Designing a helical minibinder against an ABM domain-containing protein

Target, an ABM domain-containing protein from Rhodobacterales, possibly a single domain of it: MPIVAVGGLMPHPLRLGRFIALSQDSLKQASAHPGNLHAATHLFGVRAWSLTVWQDTAAMQDYARTGAHLQAMREISKVALASRFHRYPSDVVPSFAEARAVWLRAGRAD

Starting binder, 67 residues: MRLTARERRRRNYREFAEFLRSVLDYLEYLIDALERRGSGRALRLARMLRRQYEIIRGVYERARAEA

Modelled complex:
């Protein structure tokens, strides 16, 4: 069952270069991962949005907890003023608008 | 899922390059606005943002090369 991971982050404007470098390294890891179905980032409103899609939960977790993405999570409070991630199952690669809507609903339910 | 692994990787990098182009465009707008303001503080911030701009432009060019 494919898994969508969507993140909404407010990059620190004076640390934006480091935010982007970490994002590039994470993209490289995601793109090289055999379970990756999609990886994209989008600038909308006050946030940078991260969208990755994985063939299953195991692939997503392996990506999330190792290598460059782990390093990005270790530094996230230094390069982002705010961040929240949400994951959900989906048979298709969603649009950013669809993934953002799910992300917003998940935040309100919390 | 109709794309090969190589095709997915190239699409991922293309998407990332498009994102970086948007970030660079936004920074250009902010830097221009700060320079028009012209105060000492605005010009200092513009210089700090120019440093970020150059770092991101390098990342952008590498991502384009991978796309």
């Amino acid at each position: 069952m494919p898994i969508v991971a969507v993140g909404g982050l407010m990059p620190h404007p004076l640390r934006l270069g480091r935010f982007i470098a970490l994002s590039q390294d994470s993209l490289k890891q995601a793109s090289a991962h055999p379970g990756n179905l999609h990886a994209a980032t989008h600038l909308f409103g006050v946030r940078a949005w991260s969208l990755t899609v994985w063939q299953d939960t195991a692939a997503m977790q392996d990506y999330a907890r190792t290598g460059a993405h782990l390093q990005a999570m270790r530094e996230i409070s230094k390069v982002a003023l705010a961040s929240r991630f949400h994951r959900y199952p989906s048979d298709v690669v969603p649009s950013f608008a669809e993934a953002r809507a799910v992300w917003l609903r998940a935040g309100r339910a919390d | 899922m109709r794309l090969t692994a190589r095709e997915r990787r190239r699409r991922n990098y293309r998407e990332f390059a498009e994102f970086l182009r948007s970030v660079l465009d936004y920074l250009e707008y902010l830097i221009d606005a700060l320079e028009r303001r012209g105060s000492g503080r605005a010009l200092r911030l513009a210089r700090m943002l120019r440093r970020q701009y150059e770092i991101i432009r390098g990342v952008y060019e590498r991502a384009r090369a991978e796309a």

The site combined a helical stretch of the target with neighboring strands and loops. On the binder's first helix, Asn12 hydrogen-bonded to target Ser31, Asn36 and the backbone of Ala39, while binder Arg8 and Arg11 reached the nearby target backbone. Binder Phe16 lay against target Ser23, Gln24 and Leu27, and binder Phe19 sat among target Ile20, Thr41, His42, Leu43 and Ala48. The binder's second helix covered the target surface from Leu14 to Gln24.

All structures and binding outcomes described here were computed, and none was measured. Each trial applied one or more mutations to the incumbent, the best design up to that point.

Trial 1. With Arg62Glu, predicted binding to the target rose. Arg62, on the binder's second helix, had only grazed target Gln24, whereas the glutamate formed a hydrogen bond with it. A carboxylate is a good acceptor for a glutamine amide, so the gain plausibly came from giving this target side chain a better partner. The variant became the incumbent.

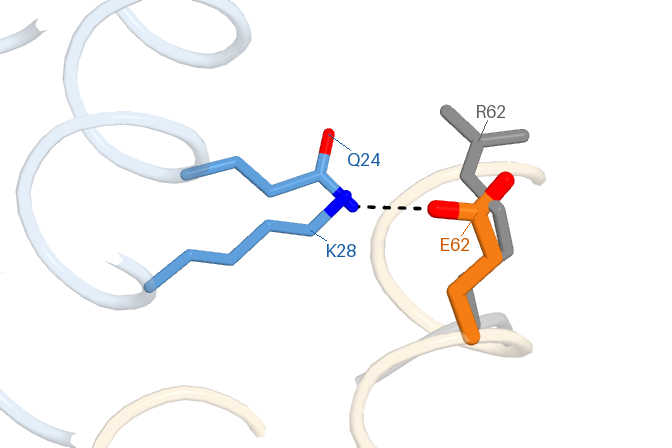
Arg62Glu near target Gln24 and Lys28, with the old side chain in gray, the new one in orange and target residues in blue. Dashes in these pictures mark polar contacts in a single prediction; the text counts only contacts that most of the models share.

Trial 2. Modelled binding after Phe16His+Leu20Ala+Leu49Ile was far worse than that of the incumbent. His16 kept the phenylalanine's target neighbors and added a hydrogen bond to target Ser23, but Ala20 no longer reached target Ile20, and Ile49 lost a faint contact with target Pro13. New contacts from binder Tyr13 and Val59 did not compensate. Reduced hydrophobic coverage of the target helix was a likely cause, though no single mutation could be blamed.

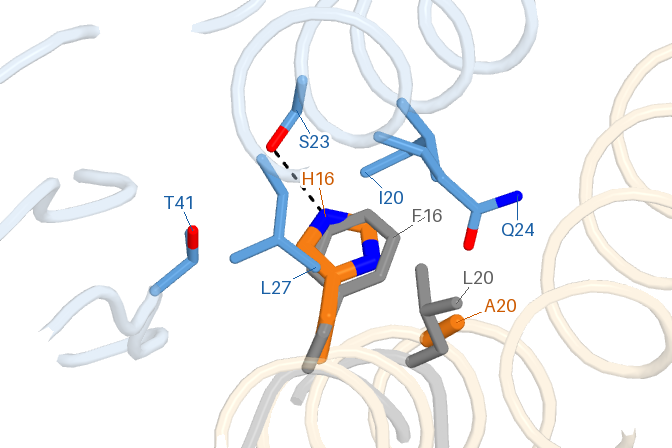
Phe16His and Leu20Ala with target Ile20, Ser23, Gln24 and Leu27.

Trial 3. When it came to Asn12Gln+Ser22Met, computed binding got far worse. In the incumbent, Asn12 had hydrogen-bonded to target Ser31, Asn36 and Ala39, and Ser22 had rested on target Leu43. The variant could not be placed reliably on the target, so its contacts were unknown. Both mutations lengthened a side chain at the interface, and this trial alone could not separate them.

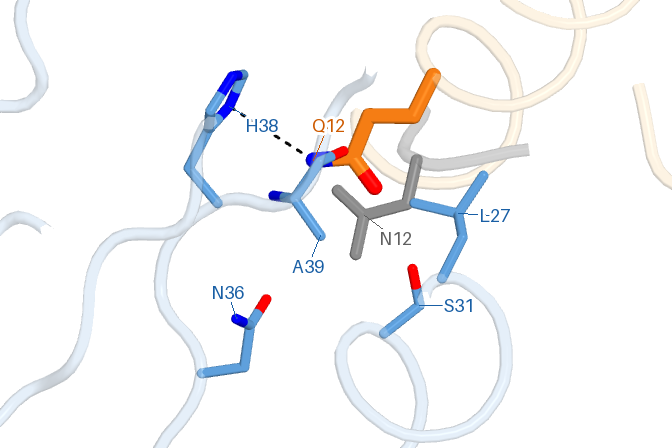
Asn12Gln with target Ser31, Asn36, His38 and Ala39.

Trial 4. Given Arg8Gln+Leu20Lys, predicted binding dropped. Arg8 had bonded to the backbone of target Asn36 and leaned on Leu37; Gln8 merely brushed target His38. Binder Arg11 also lost its hold on target Leu37 and His38. Lys20 stayed against target Ile20 and added a hydrogen bond to Gln24. Either the loosened grip on the strand or the new charge beside a hydrophobic residue could have been responsible.

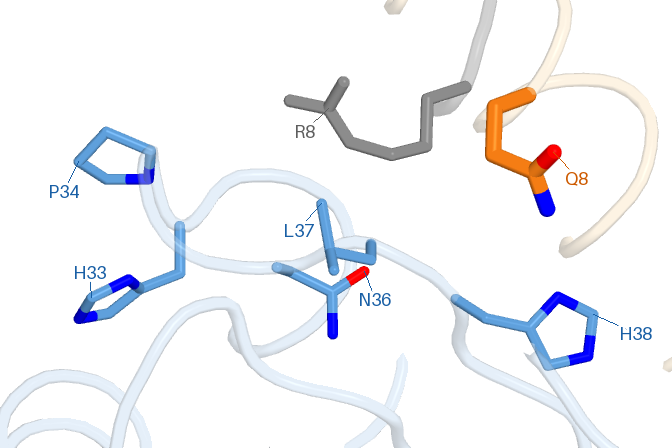
Arg8Gln beside target Asn36, Leu37 and His38.

Trial 5. After Asn12Gln alone, modelled binding was far worse than the incumbent's. No dependable bound arrangement emerged, so this mutation was enough to do the damage without Ser22Met. Glutamine carries the same amide as asparagine, one methylene farther out. The hydrogen bonds to target Ser31, Asn36 and the Ala39 backbone therefore appeared to require a precise reach.

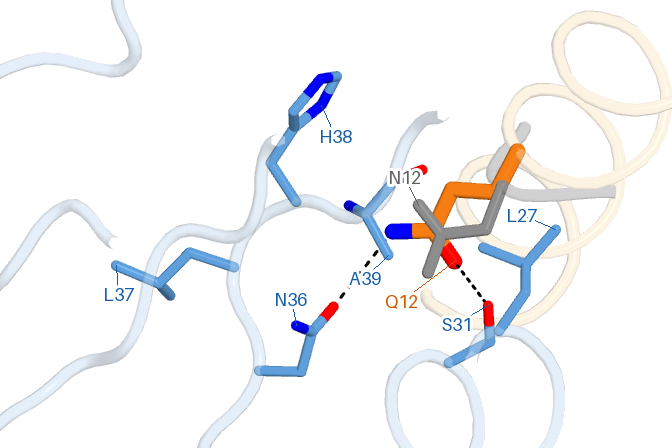
Asn12Gln among target Leu27, Ser31, Asn36, Leu37 and Ala39.

Trial 6. As for Asn12Ala, computed binding got far worse. The binder's position on the target was again uncertain. Alanine is unlikely to crowd a site that holds asparagine, but its side chain cannot form hydrogen bonds. Together with the glutamine result, this suggested that position 12 needed both a polar group and the appropriate length.

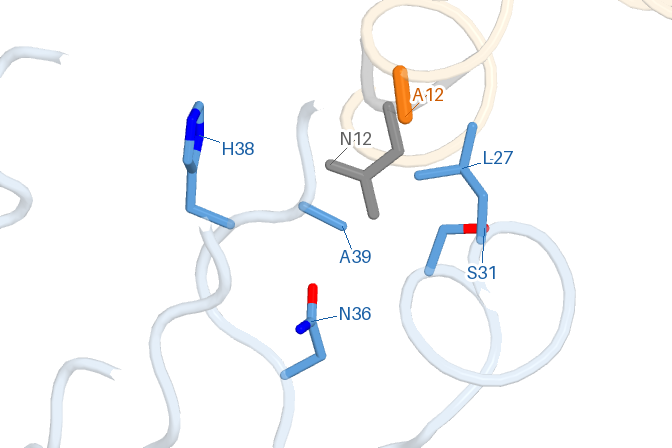
Asn12Ala near target Ser31, Asn36 and Ala39.

Trial 7. With Arg9Asn+Asn12Phe+Leu45Lys, predicted binding fell steeply. Arg9 had lain against target Ser31, and Leu45 had skimmed target Leu14, but the variant gave no trustworthy complex for comparison. A bulky ring in place of the Asn12 amide was the leading suspect, given the single mutations at that position, although the other two changes may have contributed.

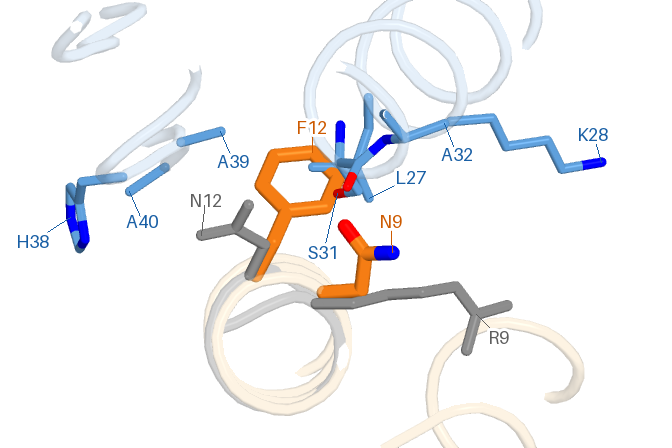
Asn12Phe and Arg9Asn, with the variant overlaid on the earlier design's pose, near target Leu27, Ser31, His38 and Ala39.

Trial 8. Modelled binding after Phe16Leu+Gln52Arg was much weaker than that of the incumbent. Phe16 had covered target Ser23, Gln24 and Leu27, while Gln52 had bonded to the backbone of target Leu14 and Gly17. The new side chains could not be located with confidence. Leucine may have lacked the breadth of the ring, or arginine may have fitted poorly against the target backbone.

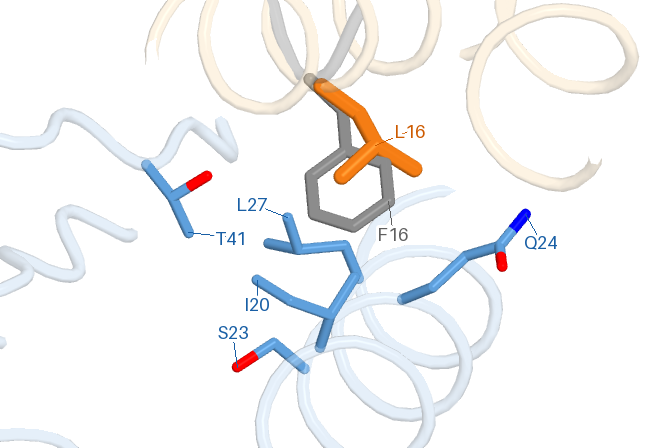
Phe16Leu with target Ser23, Gln24 and Leu27.

Trial 9. In the case of Glu15Ser+Phe16Glu+Ile55Tyr, computed binding got far worse. The mutations replaced residues that had touched target Ala40, the helix around Leu27, and Gly17, respectively, and no reliable binding geometry remained. Burying a carboxylate where a phenyl ring sat is generally costly, which made Phe16Glu a reasonable but unproven explanation. The incumbent still carried only Arg62Glu.

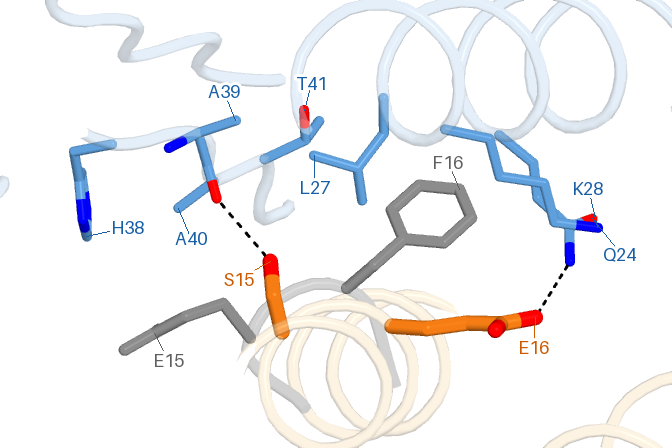
Phe16Glu and Glu15Ser with target Gln24, Leu27, Ala39 and Ala40.

Trial 10. Given Gln52Ile+Ile55Arg, predicted binding rose. Position 52 gave up its hydrogen bonds to the backbone of target Leu14 and Gly17 and instead packed against target Leu16. Arg55 kept that position's contact with target Gly17, though binder Ile56 lost its own. A hydrophobic contact may have been worth more here than hydrogen bonds that water could also supply, but the mutations were not tested separately. Both were carried forward.

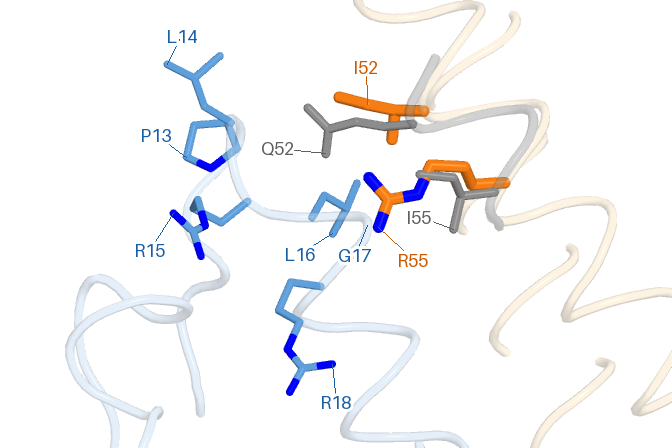
Gln52Ile and Ile55Arg with target Leu14, Leu16, Gly17 and Arg18.

Trial 11. After Ile52Ser+Arg55Ile+Val59Ile, modelled binding was worse than the incumbent's. Ser52 lost the packing against target Leu16, and both it and Ile55 only grazed target Gly17. Ile59 added target Ala21 to the valine's contacts with Ile20 and Gln24. The losses near the start of the target helix seemed to outweigh anything gained farther along it.

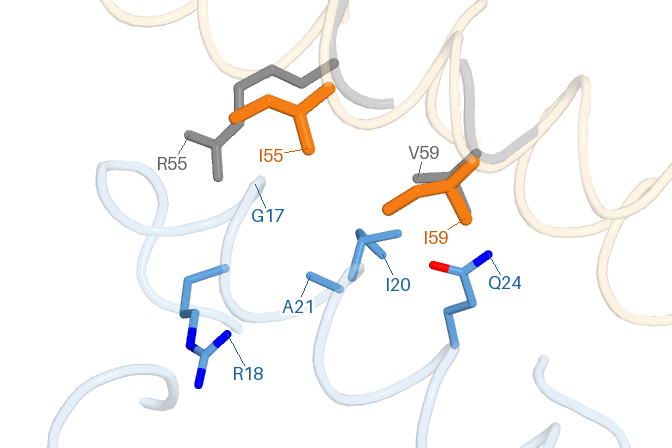
Val59Ile and Arg55Ile with target Gly17, Ile20, Ala21 and Gln24.

Trial 12. When it came to Phe16Lys+Phe19Leu, computed binding got far worse. The two rings had together spanned the target from its helix to the strand bearing Thr41, His42 and Leu43. Without them, the binder had no credible placement. Exchanging this broad nonpolar surface for a charged chain and a smaller aliphatic one probably undermined the center of the interface.

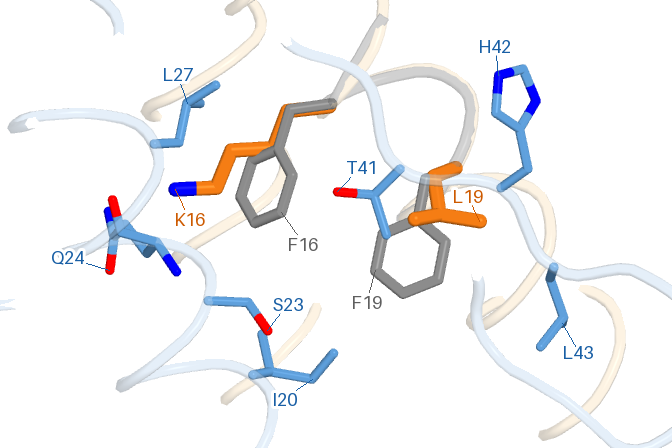
Phe19Leu and Phe16Lys, with the variant superposed on the earlier design's pose, near target Ile20, Gln24, Leu27 and Leu43.

Trial 13. With Glu15Asn+Leu49Phe+Val59Ile, predicted binding rose. Asn15 stayed against target Ala40 and gained a hydrogen bond to the Ala39 backbone. Phe49 lightly touched target Pro13 and Leu14, where leucine had made no lasting contact, and Ile59 again reached target Ala21. Binder Arg55 now lay close to the like-charged target Arg18. The added bond and fuller packing plausibly outweighed any repulsion, though their shares were unknown. All three mutations entered the incumbent.

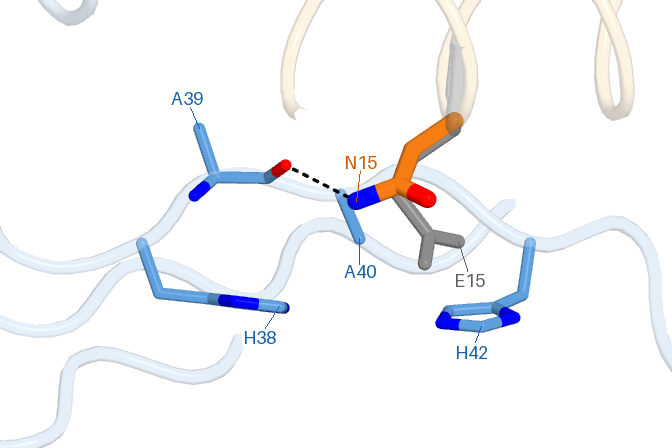
Glu15Asn with target His38, Ala39, Ala40 and His42.

Trial 14. Modelled binding after Arg8Ile was about on par with that of the incumbent. Ile8 lost the hydrogen bond to the backbone of target Asn36 but still rested on Leu37, and binder Arg11 made a hydrogen bond to target His38 that the incumbent lacked. The Arg8 bond thus seemed dispensable or replaceable. The mutation was not kept.

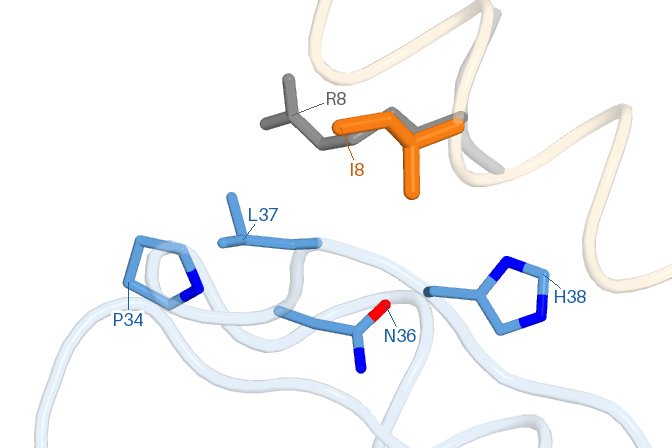
Arg8Ile with target Pro34, Asn36, Leu37 and His38.

Trial 15. As for Phe16Thr+Arg55Leu, computed binding got far worse. Thr16 touched target Gln24 and Leu27 but not Ser23. Leu55 removed the like-charge pairing with target Arg18, along with the Gly17 contact. The binder shifted, and its Asn12 lost the hydrogen bond to target Ser31, while its Arg9 and Arg11 lost packing contacts. The ring may have helped seat the first helix, although the second mutation prevented a firm assignment.

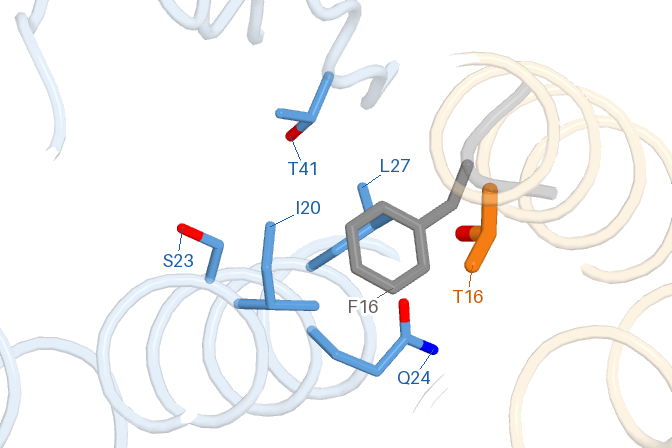
Phe16Thr with target Ile20, Ser23, Gln24 and Leu27.

Trial 16. Given Arg9Lys+Tyr13Ile+Phe49Leu, predicted binding dropped sharply. Lys9 preserved the contact with target Ser31, but Ile13 scarcely reached target Leu27, on which the tyrosine had rested, and Leu49 fell away from target Pro13 and Leu14. A new salt bridge between binder Glu62 and target Lys28 did not rescue the design. Lost aromatic packing may have mattered, but these modest changes did not fully explain so large a drop.

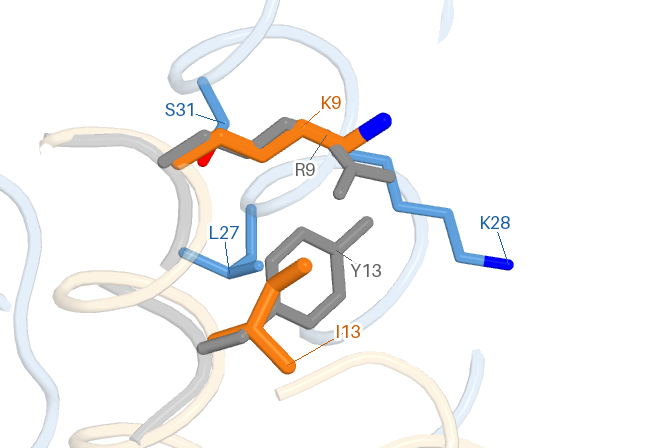
Tyr13Ile and Arg9Lys with target Leu27, Lys28 and Ser31.

Trial 17. After Arg8Tyr, modelled binding was worse than the incumbent's. Like isoleucine, tyrosine kept the contact with target Leu37 and lost the bond to Asn36, while binder Arg11 bonded to target His38. This time, however, binder Ser22 also parted from target Leu43. The bulky ring might have nudged the helix, but the local contacts did not distinguish the two substitutions.

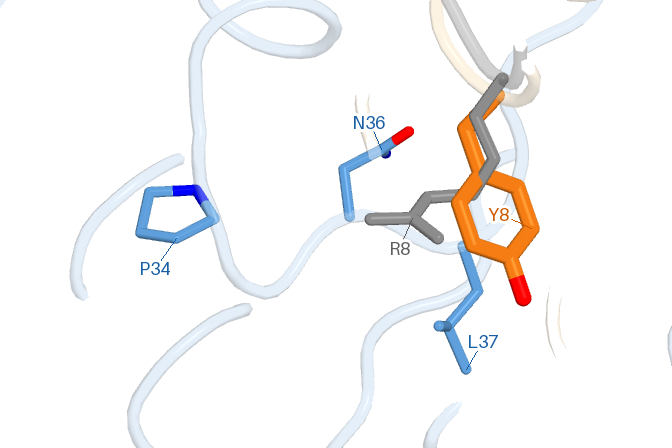
Arg8Tyr beside target Pro34, Asn36 and Leu37.

Trial 18. In the case of Tyr13Arg+Ile52Gln, computed binding got far worse. Arg13 lost touch with target Leu27, and Gln52 traded packing against target Leu16 for a bond to the Gly17 backbone. Binder Ile56 regained target Gly17, but hydrogen bonds vanished from binder Asn12, Asn15 and Glu62 to target Asn36, Ala39 and Gln24, respectively. Removing nonpolar contacts from both helices apparently loosened the wider interface.

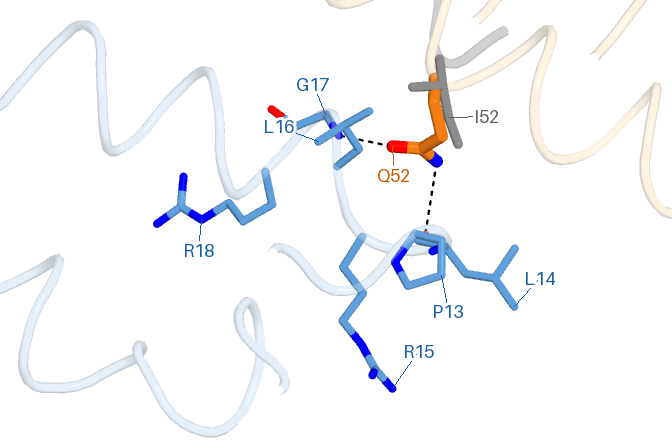
Ile52Gln with target Leu14, Leu16 and Gly17.

Trial 19. With Arg11Asn, predicted binding stayed roughly level. Arg11 had bonded to the backbone of target Leu37 and lain against His38, whereas Asn11 made no persistent contact. Binder Arg9 also left target Ser31. These peripheral contacts seemed to add little, perhaps because ordering a long, flexible side chain offsets much of the gain. The incumbent was retained.

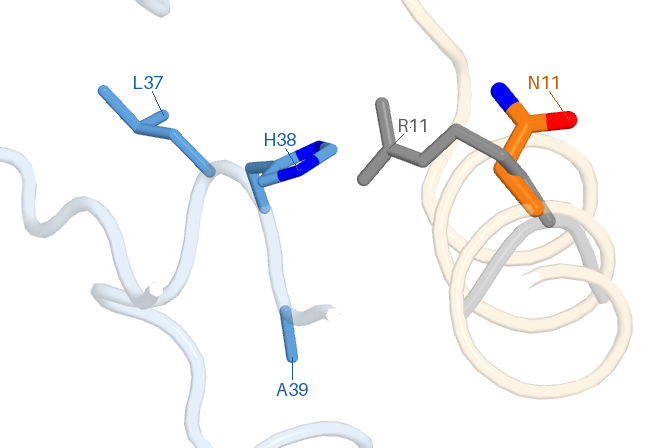
Arg11Asn with target Leu37, His38 and Ala39.

The best design overall came from trial 13 and carried Glu15Asn+Leu49Phe+Gln52Ile+Ile55Arg+Val59Ile+Arg62Glu. Its predicted binding was far better than that of the starting binder, and its interface was modelled with confidence.

Final binder: MRLTARERRRRNYRNFAEFLRSVLDYLEYLIDALERRGSGRALRLARMFRRIYERIRGIYEEARAEA

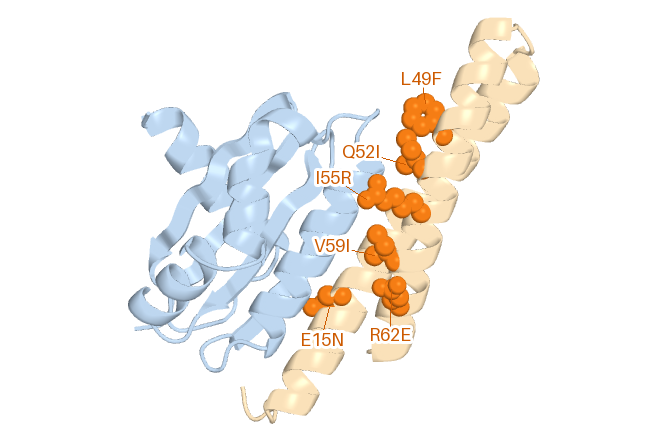
The whole final complex, with the target in pale blue, the binder in pale orange and the side chains that differ from the start as orange spheres.

The predictions most clearly favored asparagine at binder position 12, where a short amide linked target Ser31, Asn36 and the Ala39 backbone. They also favored aromatic residues along the first helix: Tyr13 on target Leu27, Phe16 across target Ser23, Gln24 and Leu27, and Phe19 between target Ile20 and the strands. Evidence for these rings came only from combined mutations and was most extensive for Phe16. The favored design also had Asn15 bonding to the target backbone and Leu20 covering target Ile20.

On the binder's second helix, the predictions favored glutamate at position 62 as a partner for target Gln24, the only gain traced to a single mutation. Isoleucines at positions 52, 56 and 59 covered target Leu16, Ile20 and Ala21, while the separate value of binder Phe49 and Arg55 remained unknown. At the edge of the interface, binder position 8 tolerated isoleucine and position 11 tolerated asparagine. The changes to avoid, by these predictions, were lengthening or removing the Asn12 amide, placing tyrosine at position 8 and, less certainly, exchanging the first helix's rings, Leu20 or Ile52 for smaller or more polar side chains.